Designing a minibinder against a ParB/Sulfiredoxin domain-containing protein

Target sequence: MKVELVAIEWLRAHEETRPKKVRELAKITKKWGCYTKPLLVDRESGSILDGHHRHAVGHILNLVRLPVVLFDYLEDDSITVEPWPNCGLETLTKQDIVQMSISDELYPPKTSRHTTSWNSPPIAESLERLAKSND

Starting binder: DKEEILEVYQLLRKMQYLEEYIEDSDDDDISEVIEYFDDLYKKVKKYFKKFGGSDKLEKLIRKVVN

Here is the predicted structure of the unmutated complex.
Amino acid sequence: MKVELVAIEWLRAHEETRPKKVRELAKITKKWGCYTKPLLVDRESGSILDGHHRHAVGHILNLVRLPVVLFDYLEDDSITVEPWPNCGLETLTKQDIVQMSISDELYPPKTSRHTTSWNSPPIAESLERLAKSND
Amino acid sequence: DKEEILEVYQLLRKMQYLEEYIEDSDDDDISEVIEYFDDLYKKVKKYFKKFGGSDKLEKLIRKVVN
């Protein structure tokens, strides 16, 4: 798995963020000066699988690219999704995630929970680099 | 050197865990998290300065960690 930089506008959310957490994460990210964890994203649809708060932070910080890892999500058994306990859903499929991400709606915060056997390595993608269209 | 690069790798990993905690926590008050962040930042900023920024440091980490 390798980290790629993709246009922030290509990414599609499926879940709402919590605004206070976005603001807090934005403050510490700005001081830290880089992203340390890539977003997990479906290659075909641009659906965000994990990283909704970091996506929102990217908008606050005026970034034009974000670091991601692209999965062939629907076919890749190494990543799974299930609903968070008490979110009101008994089941949640990968097709549900993609369908929501291309819709005009969002799940409430803490609805989907993705688990992967791939361990995300730390990165240090600078905000200066992420603010530019190219290297 | 290798020892410093591995230390930076661990600091970046700790920052990842901190970000995950902020994202997943139900807690509205993250003052203890900010203290932990400040400690991590004090440690890592010398390396960012020494190695000429996070982008250059990332390249060095990739060479050491493979």
């Amino acid at each position: 798995m390798k980290v790629e930089l993709v246009a922030i506008e290509w990414l599609r959310a499926h879940e709402e963020t919590r605004p206070k957490k976005v603001r807090e994460l934005a403050k510490i990210t700005k001081k830290w000066g880089c992203y340390t964890k890539p977003l997990l994203v479906d290659r075909e649809s641009g659906s965000i699988l994990d990283g909704h708060h970091r996506h929102a932070v990217g908008h606050i910080l005026n970034l034009v690219r974000l670091p991601v890892v692209l999965f062939d999500y629907l076919e890749d058994d190494s990543i799974t999704v299930e609903p968070w306990p008490n979110c009101g859903l008994e089941t949640l499929t990968k097709q549900d995630i993609v369908q929501m991400s291309i819709s005009d709606e969002l799940y409430p915060p803490k609805t989907s929970r993705h688990t992967t056997s791939w361990n995300s390595p730390p990165i240090a993608e600078s905000l200066e680099r992420l603010a530019k269209s190219n290297d | 050197d290798k020892e410093e690069i591995l230390e930076v790798y661990q600091l970046l990993r700790k920052m990842q865990y901190l970000e995950e905690y902020i994202e997943d926590s139900d807690d509205d008050d993250i003052s203890e998290v900010i203290e932990y962040f400040d400690d991590l930042y004090k440690k890592v900023k010398k390396y960012f300065k020494k190695f000429g920024g996070s982008d250059k440091l990332e390249k060095l980490i990739r060479k050491v960690v493979n």

All structures and effects of sequence changes described here are inferred from computer predictions, not measured.

What happens when the binder takes S25->E and I30->F? Its loop residue S25 makes backbone hydrogen bonds with the target's R18 and K21, and I30, in helix 2, rests on the target's E24. The pair is a large predicted loss, so the starting design remains the reference, the best design so far. E25 keeps only the K21 bond, F30 shifts onto K21, and binder M15 leaves the target's I28 and T36. The loop may sit less well, but either substitution could be responsible.

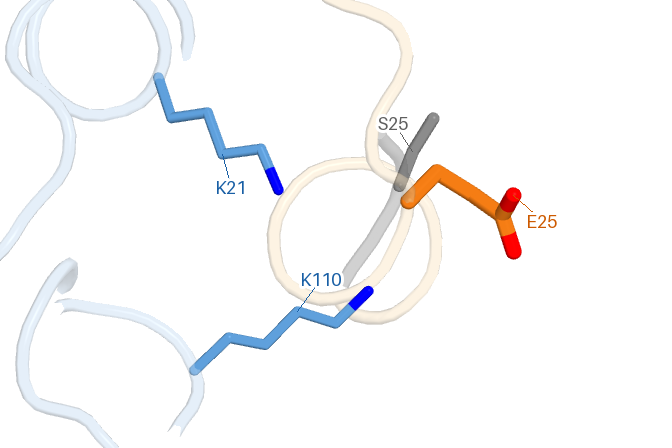
S25->E near target K21 and K110, with the old side chain gray, the new one orange and target residues blue. Throughout, dashed lines are the polar contacts of just the one model drawn; a bond that most other predictions lack is treated as absent in the text.

How do D24->E, I34->T and F37->A fare? Binder D24 hydrogen-bonds through backbone to target K110, I34 grazes target I28, and F37 lies against target I28, K31 and W32. They are predicted to be harmless and are not kept. E24 retains the bond, T34 hydrogen-bonds to target E24, and A37 still meets I28 and W32, adding a backbone bond to W32. The large ring at position 37 seems dispensable.

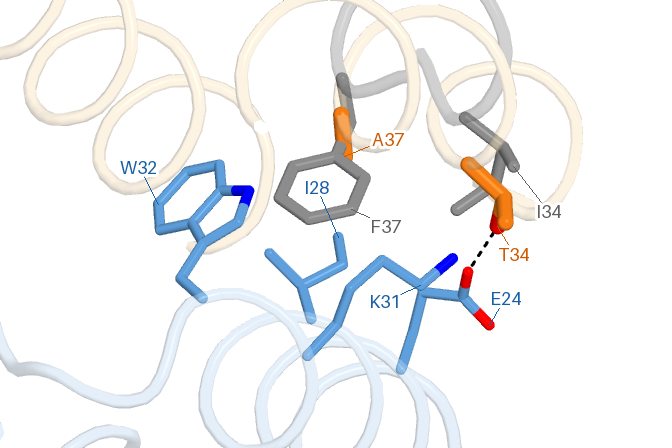
F37->A and I34->T beside target E24, I28, K31 and W32.

What if E19->I joins I30->F and F37->A? In binder helix 1, E19 touches target L25 and hydrogen-bonds to T36, while I30 and F37 lie on the target helix running from E24 to W32. This design comes out ahead in the prediction and becomes the reference. I19 nestles against target L25, W32 and R54, F30 spans K21 and E24, and A37 sits on I28 and W32. A nonpolar side chain plausibly suits the greasy surroundings of position 19 better than a carboxylate, though no variant tests it alone.

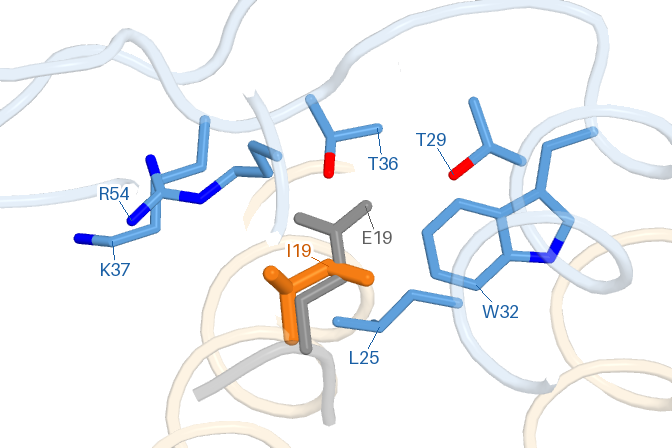
E19->I among target L25, T29, W32, T36, K37 and R54.

Next, what of D24->F, D28->S, Y41->W and F48->W? Binder D24 and D28 make backbone bonds with target K110 and K20, respectively. In helix 2, Y41 covers target K31 and W32, and F48 touches C34. The result is a poorer predicted binder and is set aside. The backbone bonds and helix 2 contacts persist, F24 reaches target W84, and W48 extends to A124 and S126. However, binder L12, E23 and D55 lose contacts with target A124, R54 and S126, so the added bulk may displace useful neighbours.

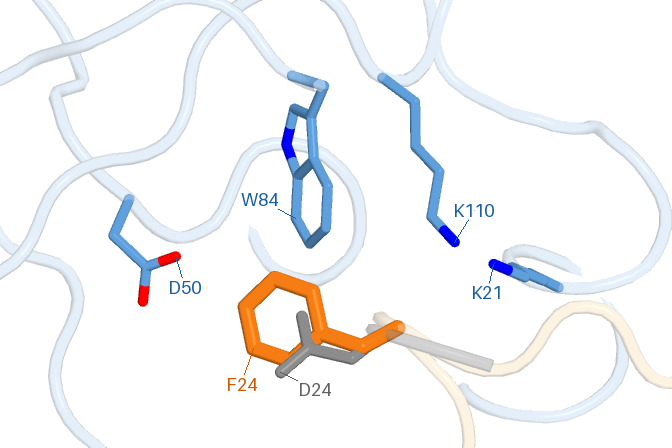
D24->F near target K21, D50, W84 and K110.

Do L12->Y, Q16->R and E58->S change anything? Binder L12 touches target A124, and Q16 lies against K37 while hydrogen-bonding to T36, S120 and P121. E58, in helix 3, rests on target I123 near the like-charged E125. The prediction is essentially unmoved, and the reference stays. Y12 spreads over target P122 to A124 and S58 bonds to the A124 backbone, but R16 gives up the T36 and P121 bonds. Gains and losses may cancel.

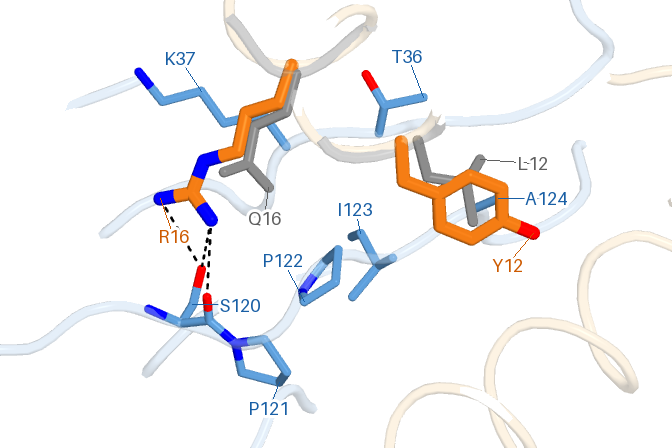
Q16->R and L12->Y beside target T36, K37 and S120 through A124.

Where do F30->W and S54->P lead? Binder F30 lies on target K21 and E24, and S54, in helix 3, touches A124 and hydrogen-bonds to its backbone. They bring a predicted gain, and both are carried forward. W30 extends to target K20, while P54 trades the hydrogen bond for a snug fit against C34, A124 and S126. Proline may fill this niche and stiffen the backbone, and tryptophan offers the lysine chains a broader face, but their shares cannot be separated.

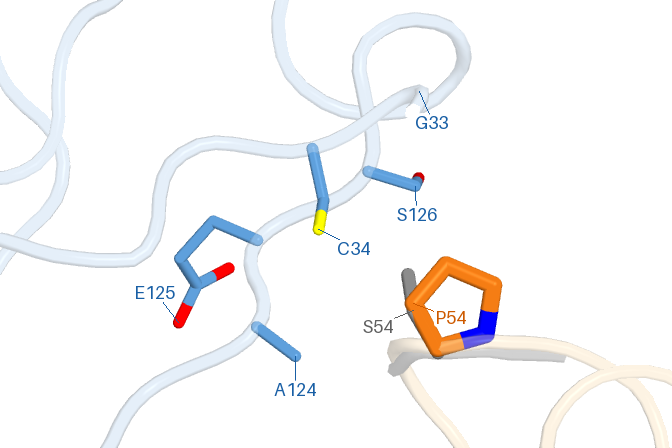
S54->P beside target G33, C34, A124, E125 and S126.

What follows from R13->L, I22->V, S25->P and E58->L? Binder R13 bonds to the target's S120 backbone and touches P122. I22 and S25 make backbone bonds with target K21, I22 also touches L25, and E58 rests on I123. The set is predicted to be very harmful and is dropped. The binder can no longer be placed reliably, so there are no new contacts to read. Leucine cannot replace arginine's side-chain hydrogen bond, and proline may distort the loop, but these are only candidate causes.

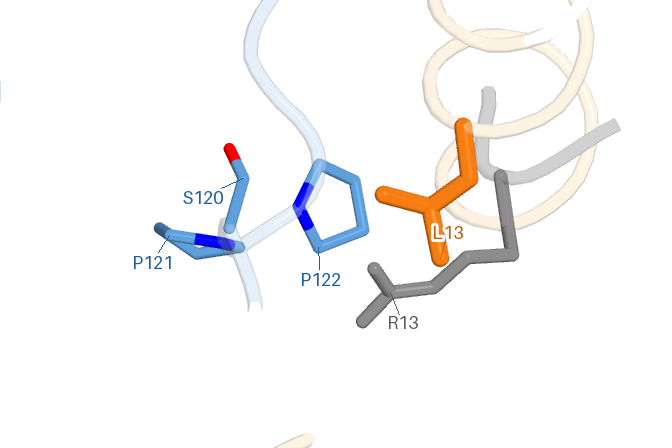
R13->L near target S120, P121 and P122, with the variant laid onto the earlier design's pose.

How does the reference respond to W30->F and E58->N? Binder W30 covers target K20, K21 and E24, and E58 still sits on I123 close to E125. The variant comes out level in the prediction and is not adopted. F30 loses K20, while N58 touches target I123 and A124 and hydrogen-bonds to E125 and the A124 backbone. Removing the charge repulsion looks sensible, but any benefit is either small or offset by the smaller ring.

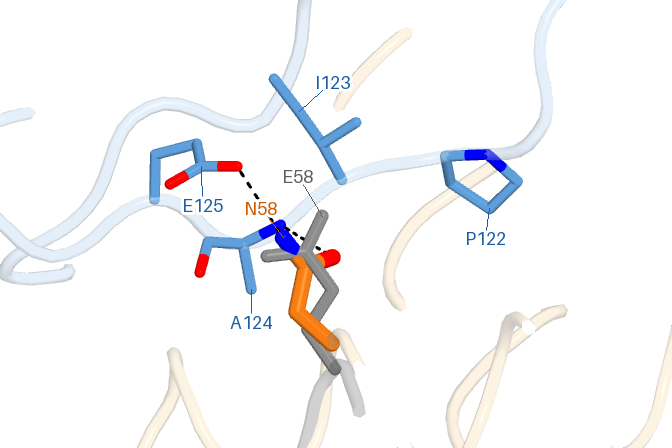
E58->N beside target P122, I123, A124 and E125.

What about D26->S and D29->S in the binder's loop? D26 forms a salt bridge with target K110, and D29 has no lasting partner on the target. This round is predicted to be harmless, and the reference is unchanged. S26 only brushes K110, and S29 stays clear of the target. The salt bridge appears to contribute little, as is common for exposed charge pairs.

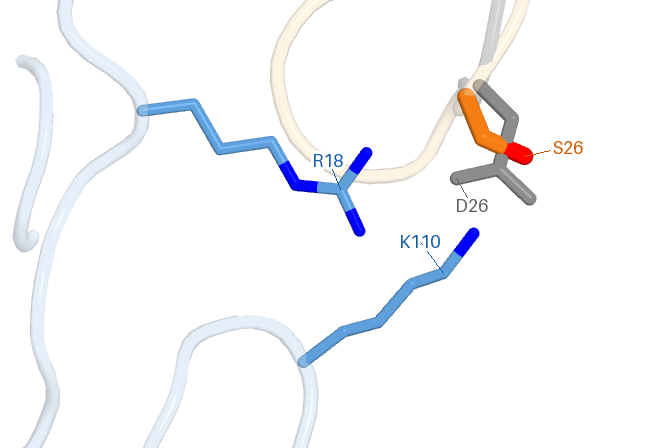
D26->S near target R18 and K110.

And D38->I with F48->H, both in helix 2? Binder D38 makes a salt bridge with target K31, and F48 leans on C34. This variant falls far behind in the prediction and is discarded. Neither new residue holds a contact with the target. The more polar histidine may be a poor fit beside C34, or isoleucine may be unsuited to the exposed site by K31.

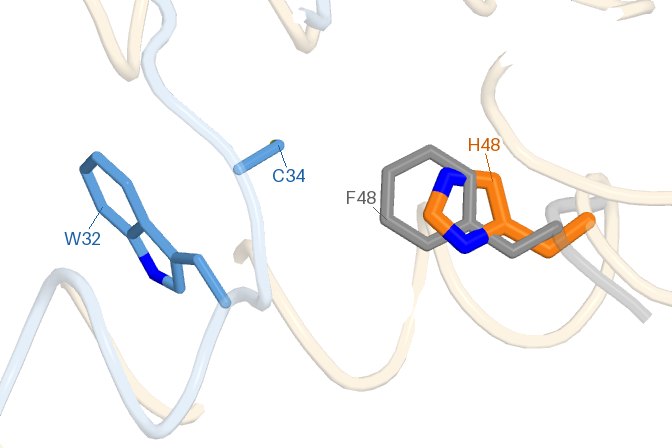
F48->H near target W32 and C34.

What comes of L11->I, D28->P, E58->N and R62->Q? Binder L11 and D28 have no persistent target contact here, E58 remains near target E125, and R62 skims P121 and I123. The combination is predicted to be helpful and becomes the reference. I11 stays off the target, P28 settles on K21, N58 again bonds to A124 and E125, and Q62 bonds to the P122 backbone. Neutral amides seem well matched to this exposed backbone, and proline may steady the binder's loop. Since N58 appeared earlier without a gain, the credit belongs to the set.

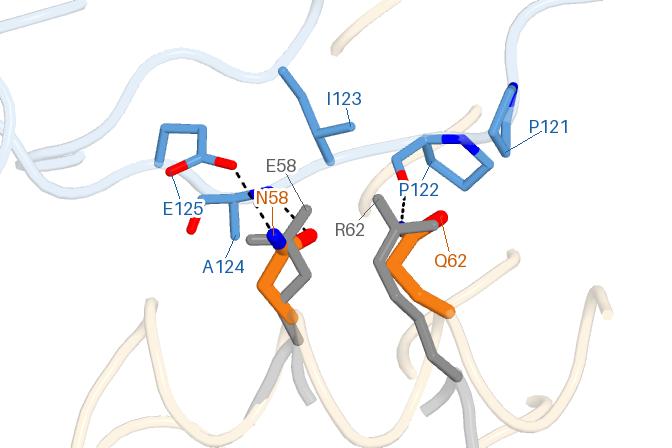
E58->N and R62->Q along target P121 through E125.

Does anything shift with W30->Y and V65->Y? Binder W30 lies across target K20, K21 and E24, while V65, in helix 3, makes no regular target contact. There is neither a predicted gain nor a loss, and neither is kept. Y30 holds K20 and E24 but leaves K21, and Y65 reaches target P121. The new contact at the rim may simply be too peripheral to matter.

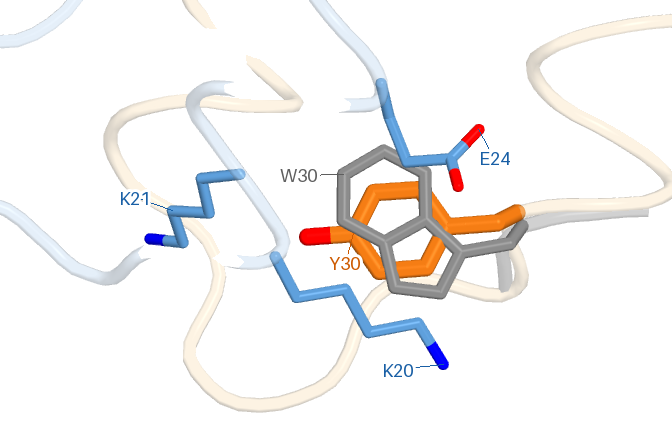
W30->Y beside target K20, K21 and E24.

How about Y9->V, I19->V and W30->F? Binder Y9 rests on target P122, I19 on W32, K37 and R54, and W30 on K20, K21 and E24. The smaller side chains are predicted to be harmless, and the reference stands. All these contacts survive, and V19 also touches target L25. These sites seem to need nonpolar coverage more than a particular size.

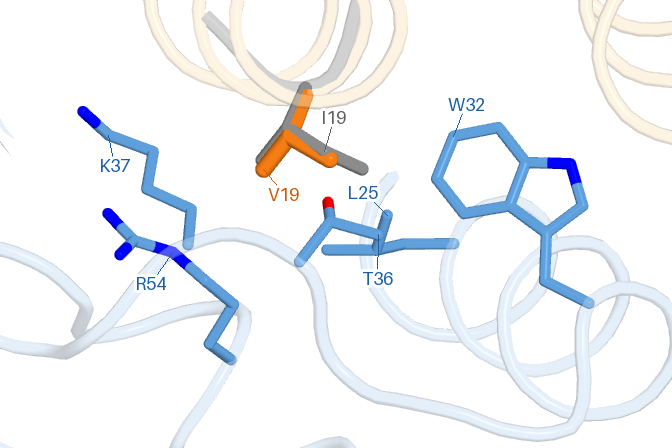
I19->V among target L25, W32, T36, K37 and R54.

What do E23->H and D26->R do? Binder E23 forms a salt bridge with target R54, touches H53, makes a backbone bond with K21 and lies near the like-charged D50. D26 pairs with target K110. The predicted loss is large, and the pair is rejected. No dependable binding arrangement emerges. Because serine was tolerated at position 26, losing that salt bridge is an unlikely explanation by itself. Removing the acid beside R54, or pointing a positive charge at K110, is more plausible.

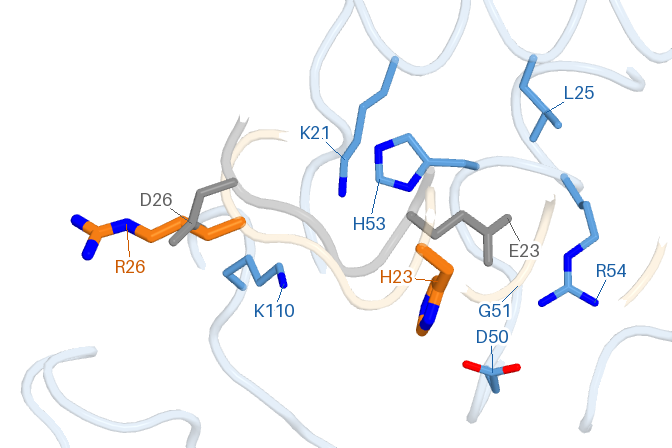
E23->H and D26->R near target K21, D50, H53, R54 and K110.

What is the effect of S25->D, I34->G and D55->A? Binder S25 makes a backbone bond with target K21, and I34 just grazes E24. D55 hydrogen-bonds to target S126 and touches R129, but sits near the negative E125. The prediction shows a tie, so the reference is retained. D25 keeps its bond, G34 is out of contact, and A55 only brushes A124 and S126. Relief from repulsion may balance the lost bonds. The tolerance of D25 also suggests that negative charge alone does not explain the first round.

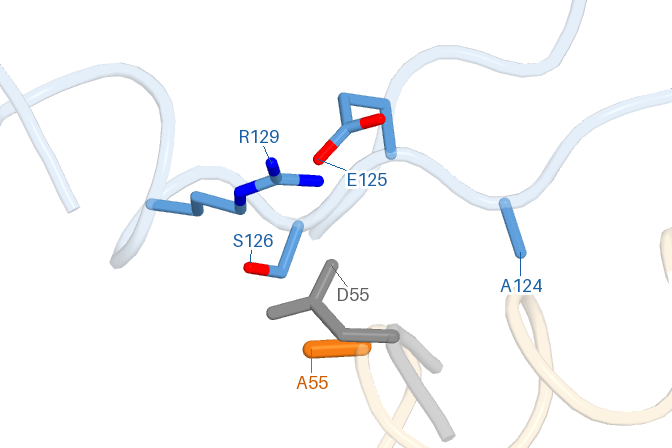
D55->A near target A124, E125, S126 and R129.

Where do Y9->F, D24->N and D38->E leave the design? Binder Y9 touches target P122, D24 touches W84 and makes a backbone bond with K110, and D38 pairs with K31. The variant is an equally good predicted binder and is not carried forward. F9 and N24 preserve their contacts, while E38 lets go of K31. That salt bridge thus looks optional, which suggests that the earlier loss with D38->I and F48->H arose from the histidine or from the isoleucine itself.

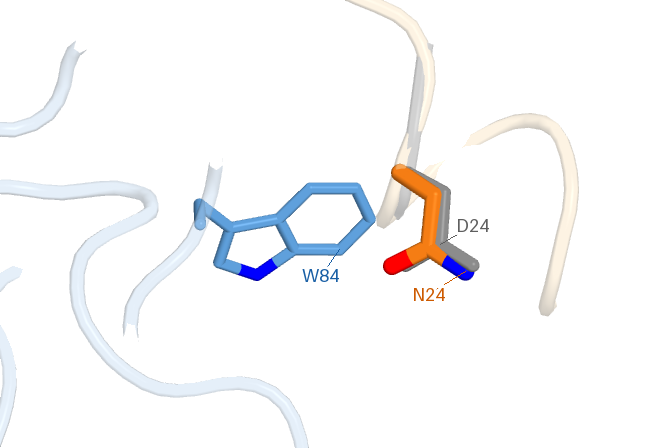
D24->N beside target W84.

The best design overall carries L11->I, E19->I, D28->P, I30->W, F37->A, S54->P, E58->N and R62->Q. It is a far better predicted binder than the start, and its interface is modelled with confidence.

Its sequence: DKEEILEVYQILRKMQYLIEYIEDSDDPDWSEVIEYADDLYKKVKKYFKKFGGPDKLNKLIQKVVN

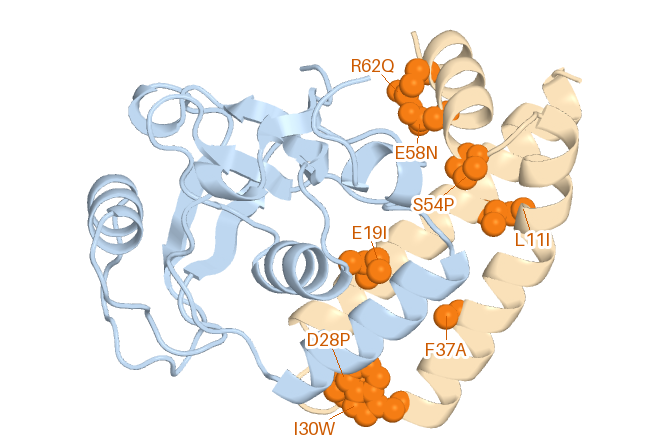
The whole final complex, with the target pale blue, the binder pale orange and the side chains that differ from the start as orange spheres.

The predictions favor a binder that surrounds the target's W32 with nonpolar surface, using M15, L18, a branched residue such as isoleucine or valine at 19, and Y41, with alanine sufficient at 37. They favor an aromatic ring at binder position 30, over target K20, K21 and E24, and F48 and P54 against target C34. Along the target loop from S120 to S126, the favored designs offer hydrogen bonds from binder R13 and Q16 and from neutral amides at 58 and 62. They also keep binder E23 against target R54 and preserve the backbone bonds that positions 22 to 25 make with K21 and K110. Binder positions 9, 34 and 55 appear forgiving, as do the salt bridges from 26 and 38.

The predictions disfavor adding several bulky rings at once, putting histidine at binder positions 23 or 48, placing arginine at 26 facing target K110, isoleucine at 38, glutamate or proline at 25, and leucine in place of R13. Each of these came with other substitutions, so they are cautions about combinations more than verdicts on single residues.